User: What is the target, and where does the binder sit?

Expert: It is a PemK/MazF family toxin from a Chloroflexota type II toxin-antitoxin system, possibly one domain of it. The site is mostly loops, combining a nonpolar patch with exposed backbone and charged side chains. All structures and binding outcomes here are computed, not measured.

User: The target sequence is MVTRNPRLTRGDVWWAELDPPVGRRPVILVSRQSGYRQRDLMLVVPTTRTFRRGAGQIVLGAEEGLRETCFANSETIATLAQSRLLNRAGALSAEKIAALDEALRYALDLD

The starting binder, a 73-residue minibinder, is MDYEEMDFIEAYLMLKNYKQMILAGKGQKNPKSQKENLREIERLIKKAEKAYDSGDKEIARKEAARFIERFRQ

Structure prediction before any mutation:
Amino acid sequence: MVTRNPRLTRGDVWWAELDPPVGRRPVILVSRQSGYRQRDLMLVVPTTRTFRRGAGQIVLGAEEGLRETCFANSETIATLAQSRLLNRAGALSAEKIAALDEALRYALDLD
Amino acid sequence: MDYEEMDFIEAYLMLKNYKQMILAGKGQKNPKSQKENLREIERLIKKAEKAYDSGDKEIARKEAARFIERFRQ
């Protein structure tokens, strides 16, 4: 295949197949927008099932097209090939994207 | 933050990222301490990967959570 899917947008939530033990789960797309058309490898924040008070998690659920609530910790940021994406669930609101950006800045020591 | 409630997968992913920080020398007092932390985090990562298919997830999760808590201080 010589073309990539142009429909990837930063802040989208996709089901993806990560390597064991992580497995299949929703991930948030966090690469810069121009990267999706230029390279196969992207940055994602995977979701997990356990809320932890004070952890700075982003909450995902029905607004993102998911049947169950899950949580994203920016410290779990990972690389992932675009071929590992399965199907789009939805997208974060502007407010959740702003919260995610603040969490990423903190997690990566960017100020 | 309550590390007793840390999700197994969350802990695993954090260990993987913290290993890269240790390799880069982040938060390491000296080369000996860096080597000791690297050996321990690699052991914990392997333990978590083996526990994926077994009933030992809780032990692996708890040990990972304790390491993460110490590392973040």

For the first step, is F8L/L13Q/R72Q an improvement?

Expert: No, a large predicted regression, with no reliable placement on the target. Binder L13 originally rests against target V22, P46 and T76, binder R72 forms a salt bridge with target E75, and binder F8 grazes target P21. Polar glutamine probably suits the nonpolar patch poorly, but no substitution can be blamed alone.

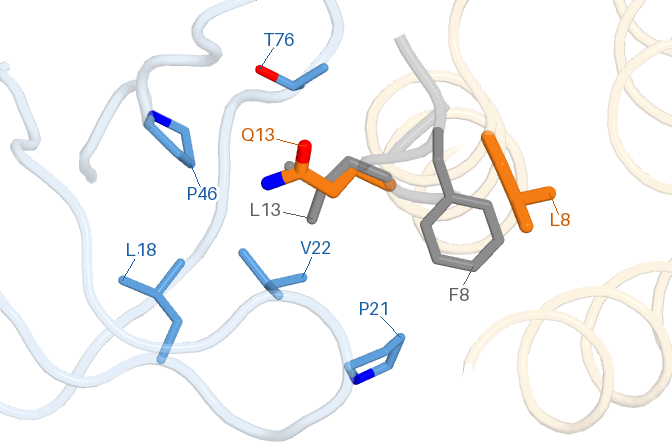
L13Q and F8L near target P21, V22, P46 and T76, with old side chains gray, new ones orange and target residues blue. The close-ups each come from a single predicted structure, whose polar contacts are dashed; the description keeps to bonds found in a majority of the models.

User: What does I9M do to binding?

Expert: It weakens predicted binding. I9, in the binder's first helix, nestles among target P21, V22, R25 and T48. Methionine leaves the pose uncertain despite being nonpolar, suggesting that shape matters too.

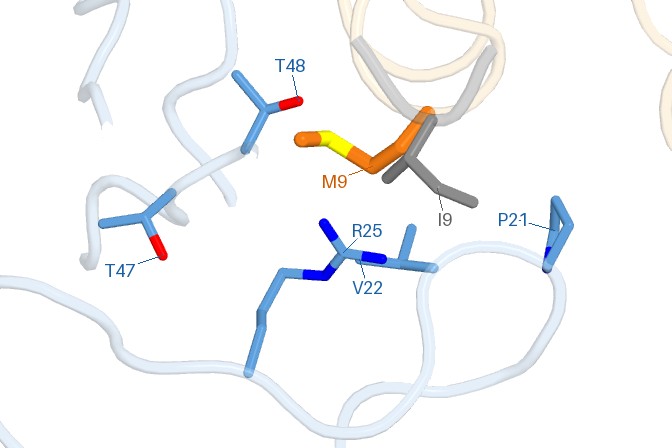
I9M beside target P21, V22, R25 and T48.

User: Does M14V reduce binding?

Expert: Yes, the prediction is weaker. Both side chains lie against target E75, so the contacts do not explain it. Valine's shorter reach or lower helix propensity might contribute.

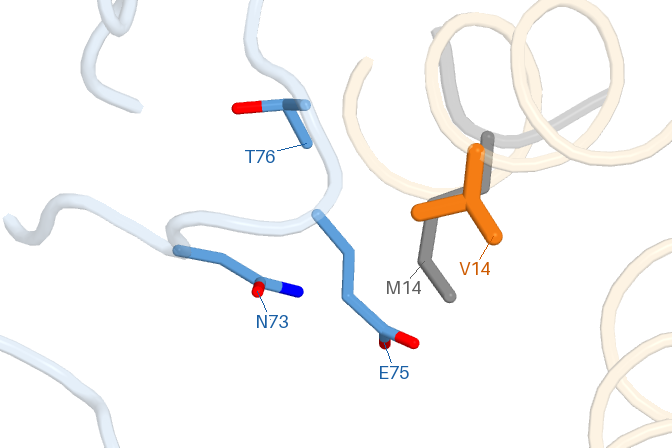
M14V beside target N73, E75 and T76.

User: How does D7L compare with the running best?

Expert: It falls far short in predicted affinity, with no dependable pose. D7, just before the binder's first helix, touches target T48 and hydrogen-bonds to T50 and the R49 backbone. Leucine's side chain cannot accept hydrogen bonds, which likely removes an anchor.

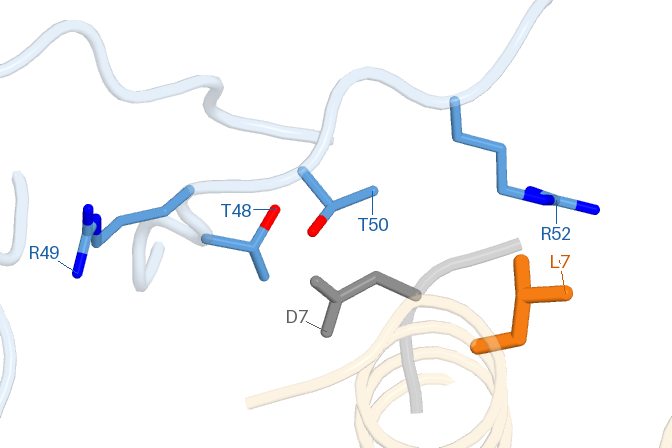
D7L beside target T48, R49, T50 and R52.

User: Claim: E10D and the running best bind about equally. True or false?

Expert: False; the variant is predicted to bind worse, and its placement is uncertain. Binder E10 lies against target T48, forms a salt bridge with R52 and hydrogen-bonds to N73. Aspartate keeps the charge but is one carbon shorter, so reach appears important.

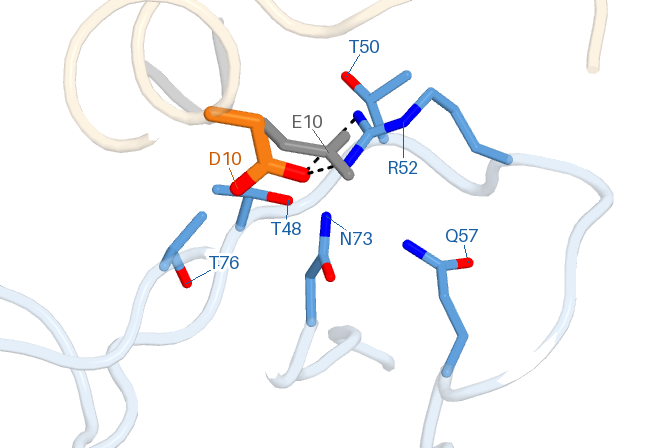
E10D among target T48, R52 and N73.

User: Does I9T improve binding?

Expert: No, it is a predicted regression without a settled pose. Threonine is branched like isoleucine but smaller and more polar. Together with I9M, this suggests that the surface around target V22 needs both nonpolar bulk and the matching shape.

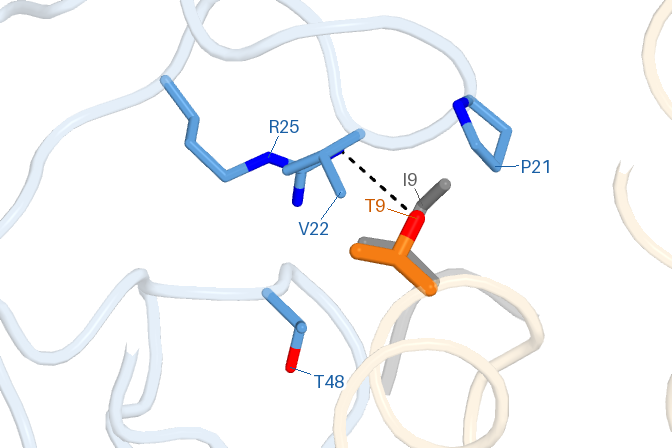
I9T beside target P21, V22, R25 and T48.

User: What does Y18R do?

Expert: It greatly weakens predicted binding. Binder Y18 hydrogen-bonds to target E75. Arginine could in principle pair with that glutamate, yet no trustworthy pose emerges, and the contacts do not reveal why.

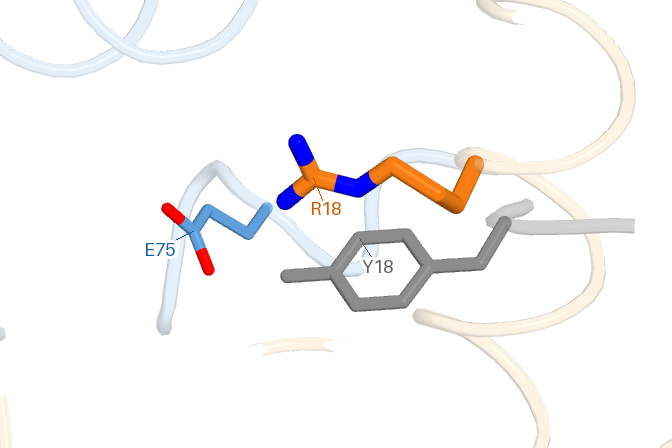
Y18R beside target E75.

User: Does E5F/N17V/Y18H reduce binding?

Expert: Yes, sharply in the prediction, and the pose becomes unreliable. Binder E5 only brushes target T50, F51 and R52, while binder N17 hydrogen-bonds to the backbone of target E75 and I77. Valine's side chain cannot do that, a plausible cause, though binder Y18's bond to E75 is also at stake.

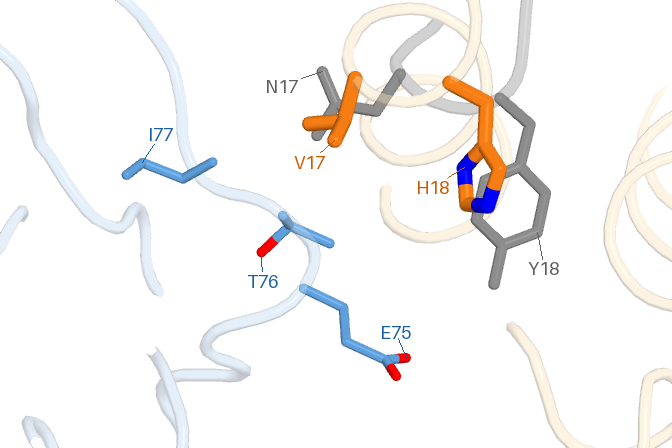
N17V and Y18H beside target E75, T76 and I77.

User: How does E5P compare with the running best?

Expert: Its predicted affinity falls short. Proline still skims target T50 and R52 but leaves F51. Binder K26 gains a salt bridge with target D109, while binder R72 comes close to target R52. That repulsion, or a stiffer binder loop, may outweigh the gain.

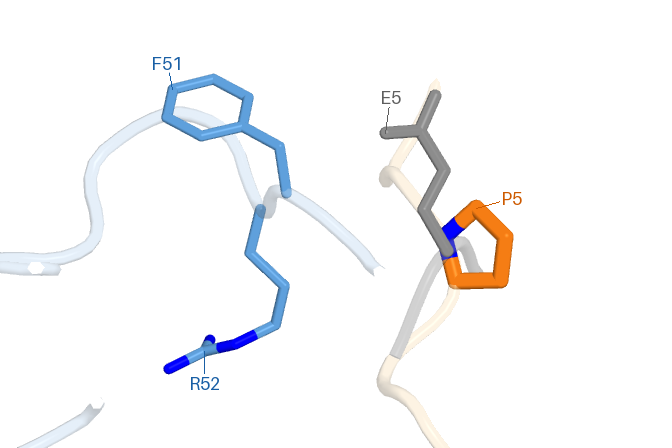
E5P beside target F51 and R52.

User: Claim: M1Q/D2N/Y52A and the running best bind about equally. True or false?

Expert: False; the variant is predicted to bind better and becomes the running best. Binder position 1 trades contact with target A55 for a backbone hydrogen bond to R52. Position 2, formerly just grazing target R52, now hydrogen-bonds to the R53 backbone. In the binder's second helix, A52 keeps target P21 but gives up P20. Binder E5 also settles against target R52, while binder D7 leaves target T48. The new hydrogen bonds may help, but this step cannot apportion credit.

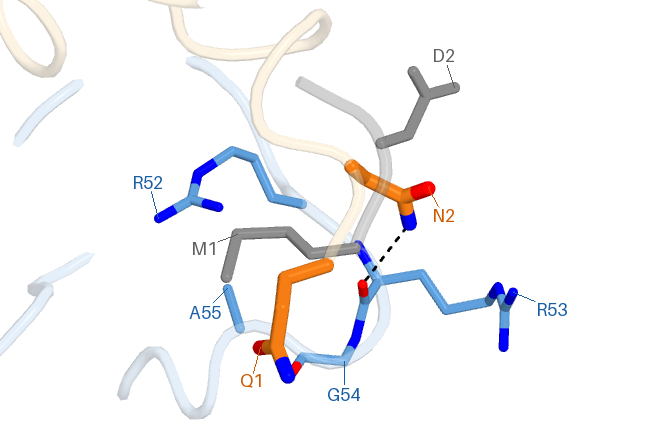
M1Q and D2N beside target R52, R53, G54 and A55.

User: Is the reversion Q1M an improvement?

Expert: No, a predicted regression. Methionine lies against target G54 and A55, and binder D7 regains target T48. However, the backbone bond to target R52 disappears, as do binder N2's bond to R53, E5's contact with R52 and D7's bond to the T50 backbone. Glutamine thus helps in this design, perhaps by positioning the binder's opening loop.

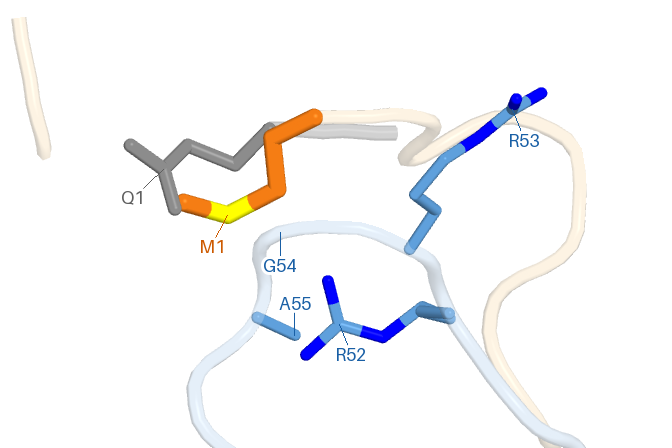
Q1M beside target R52, R53, G54 and A55.

User: What does E10K do to binding?

Expert: It weakens predicted binding greatly, leaving no credible pose. Lysine puts a positive charge where glutamate pairs with target R52 and bonds to N73, probably turning attraction into repulsion.

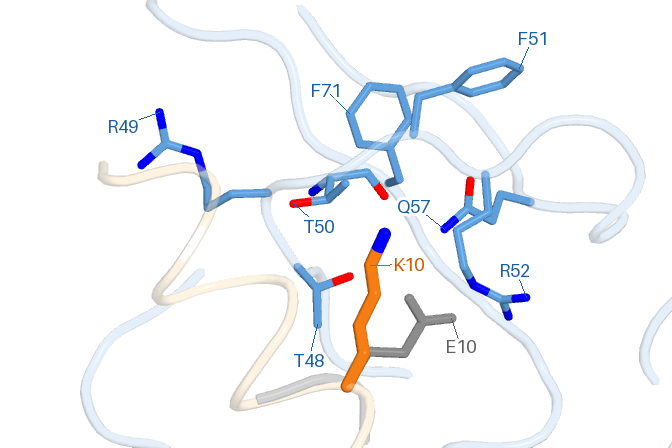
E10K laid onto the earlier design's pose, near target T48, T50 and R52.

User: Does I59A reduce binding?

Expert: No, predicted binding increases, making this the running best. Neither residue, in the binder's third helix, keeps steady contact with the target. Binder D7 regains target T48, while binder Q1, N2 and E5 lose the contacts they had gained with target R52 and R53. The contacts do not explain the improvement; an indirect effect on the binder's fold is possible.

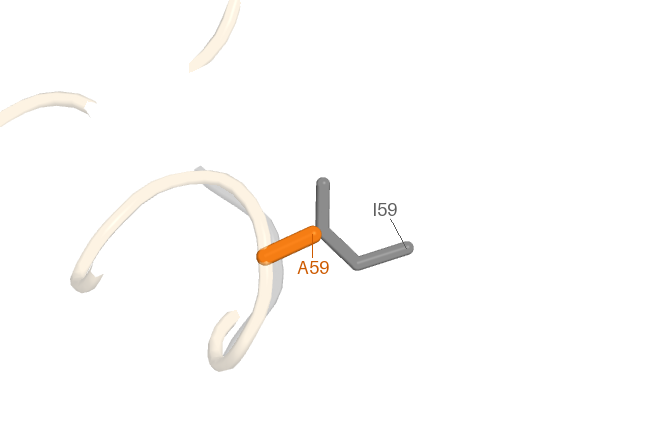
I59A, with no target residue close enough to draw.

User: How does D53K compare with the running best?

Expert: It matches closely in predicted affinity and is not carried forward. Neither side chain at this second-helix position holds a target contact, which may be why reversing the charge matters little.

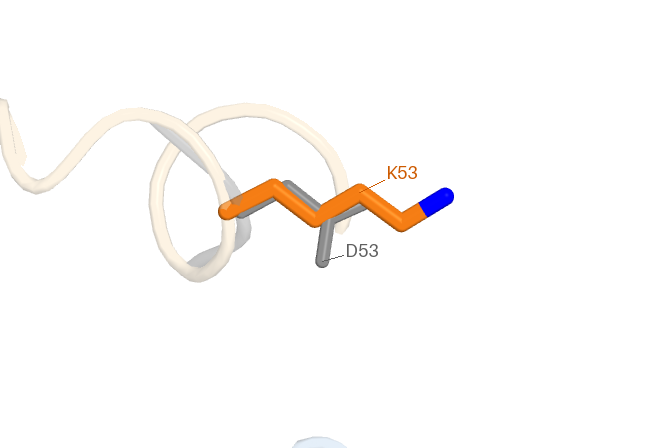
D53K, with no target residue near enough to show.

User: Claim: N17D and the running best bind about equally. True or false?

Expert: False; it is predicted to bind far worse, with no clear placement. Asparagine can both donate and accept hydrogen bonds at the backbone of target E75 and I77. Aspartate is similar in size but cannot donate, and it brings negative charge near E75. Either could explain the loss.

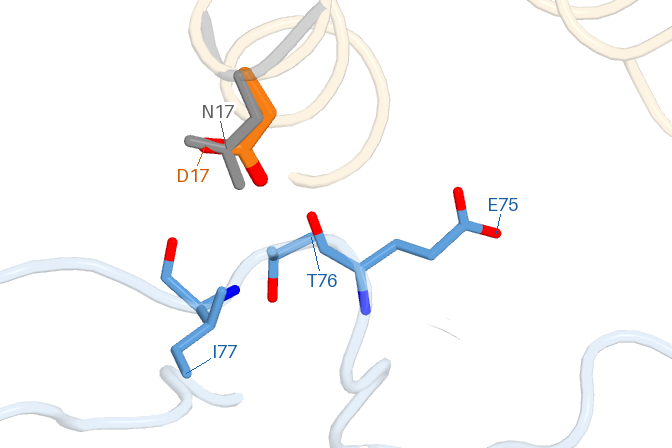
N17D laid onto the earlier design's pose, beside target E75, T76 and I77.

User: Does Y18T represent an improvement?

Expert: Yes, a predicted improvement, and it becomes the running best. Threonine gives up the hydrogen bond to target E75 and makes no steady target contact, but binder Y3 now bonds to E75. Binder Q1 and E5 re-engage target R52, while binder D7 leaves target T48. A smaller side chain may make room for this arrangement, which long, charged arginine might not.

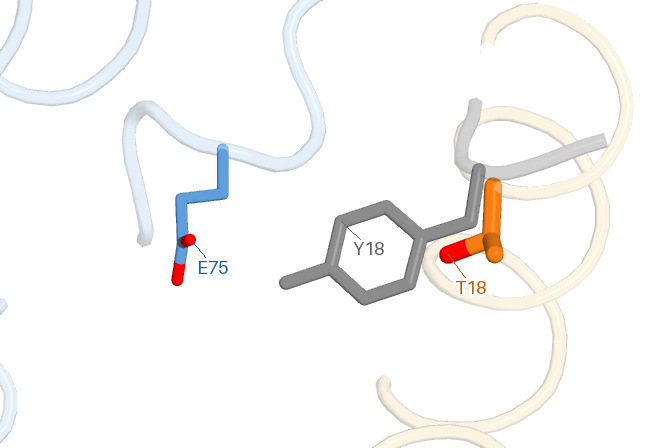
Y18T near target E75.

User: What does Q1K/I9E/E10H do?

Expert: It greatly weakens predicted binding, and no convincing pose remains. Glutamate replaces the isoleucine against target V22, R25 and T48, histidine removes the acid paired with target R52, and lysine replaces the glutamine at R52's backbone bond. Earlier steps show sensitivity at each position, so the blame cannot be divided.

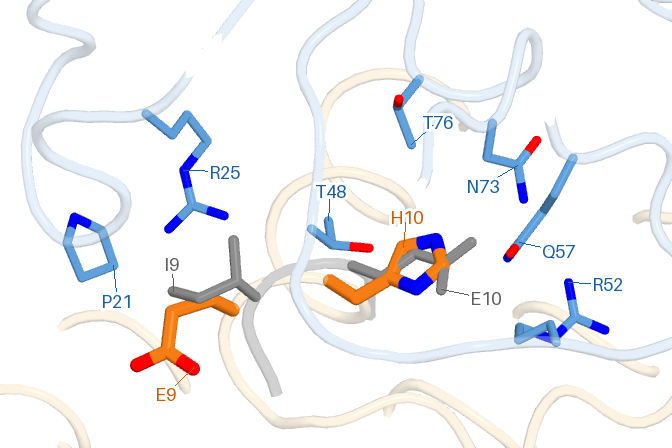
E10H and I9E near target R25, T48, R52 and N73.

User: Which design is best overall, and what does this target want?

Expert: The best carries M1Q/D2N/Y18T/Y52A/I59A. It is predicted to bind far better than the start, with a confidently modelled interface: QNYEEMDFIEAYLMLKNTKQMILAGKGQKNPKSQKENLREIERLIKKAEKAADSGDKEAARKEAARFIERFRQ

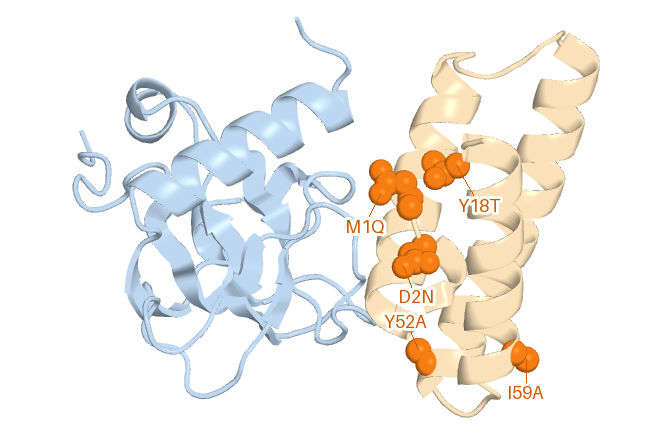
The final complex, with the target pale blue, the binder pale orange and side chains that differ from the start as orange spheres.

The predictions favor keeping the core in and just before the binder's first helix. Position 9 wants isoleucine's nonpolar, branched shape against target V22, R25 and T48. Binder Y12 and L13 cover the neighboring patch of target P21, V22 and P46, though neither is tested alone, and methionine beats valine at binder position 14.

The polar anchors appear just as particular: binder D7 as a hydrogen-bond acceptor at target R49 and T50, binder E10 as a long acid reaching target R52 and N73, and binder N17 as a neutral amide at the backbone of target E75 and I77. Binder R72 keeps its salt bridge with E75.

The gains come from outside that core, where the predictions favor glutamine over methionine at binder position 1, small threonine at 18 and alanine at 59. They disfavor polar replacements at 9, leucine at 7, a shorter or positive side chain at 10, an acid at 17, arginine at 18 and proline at 5.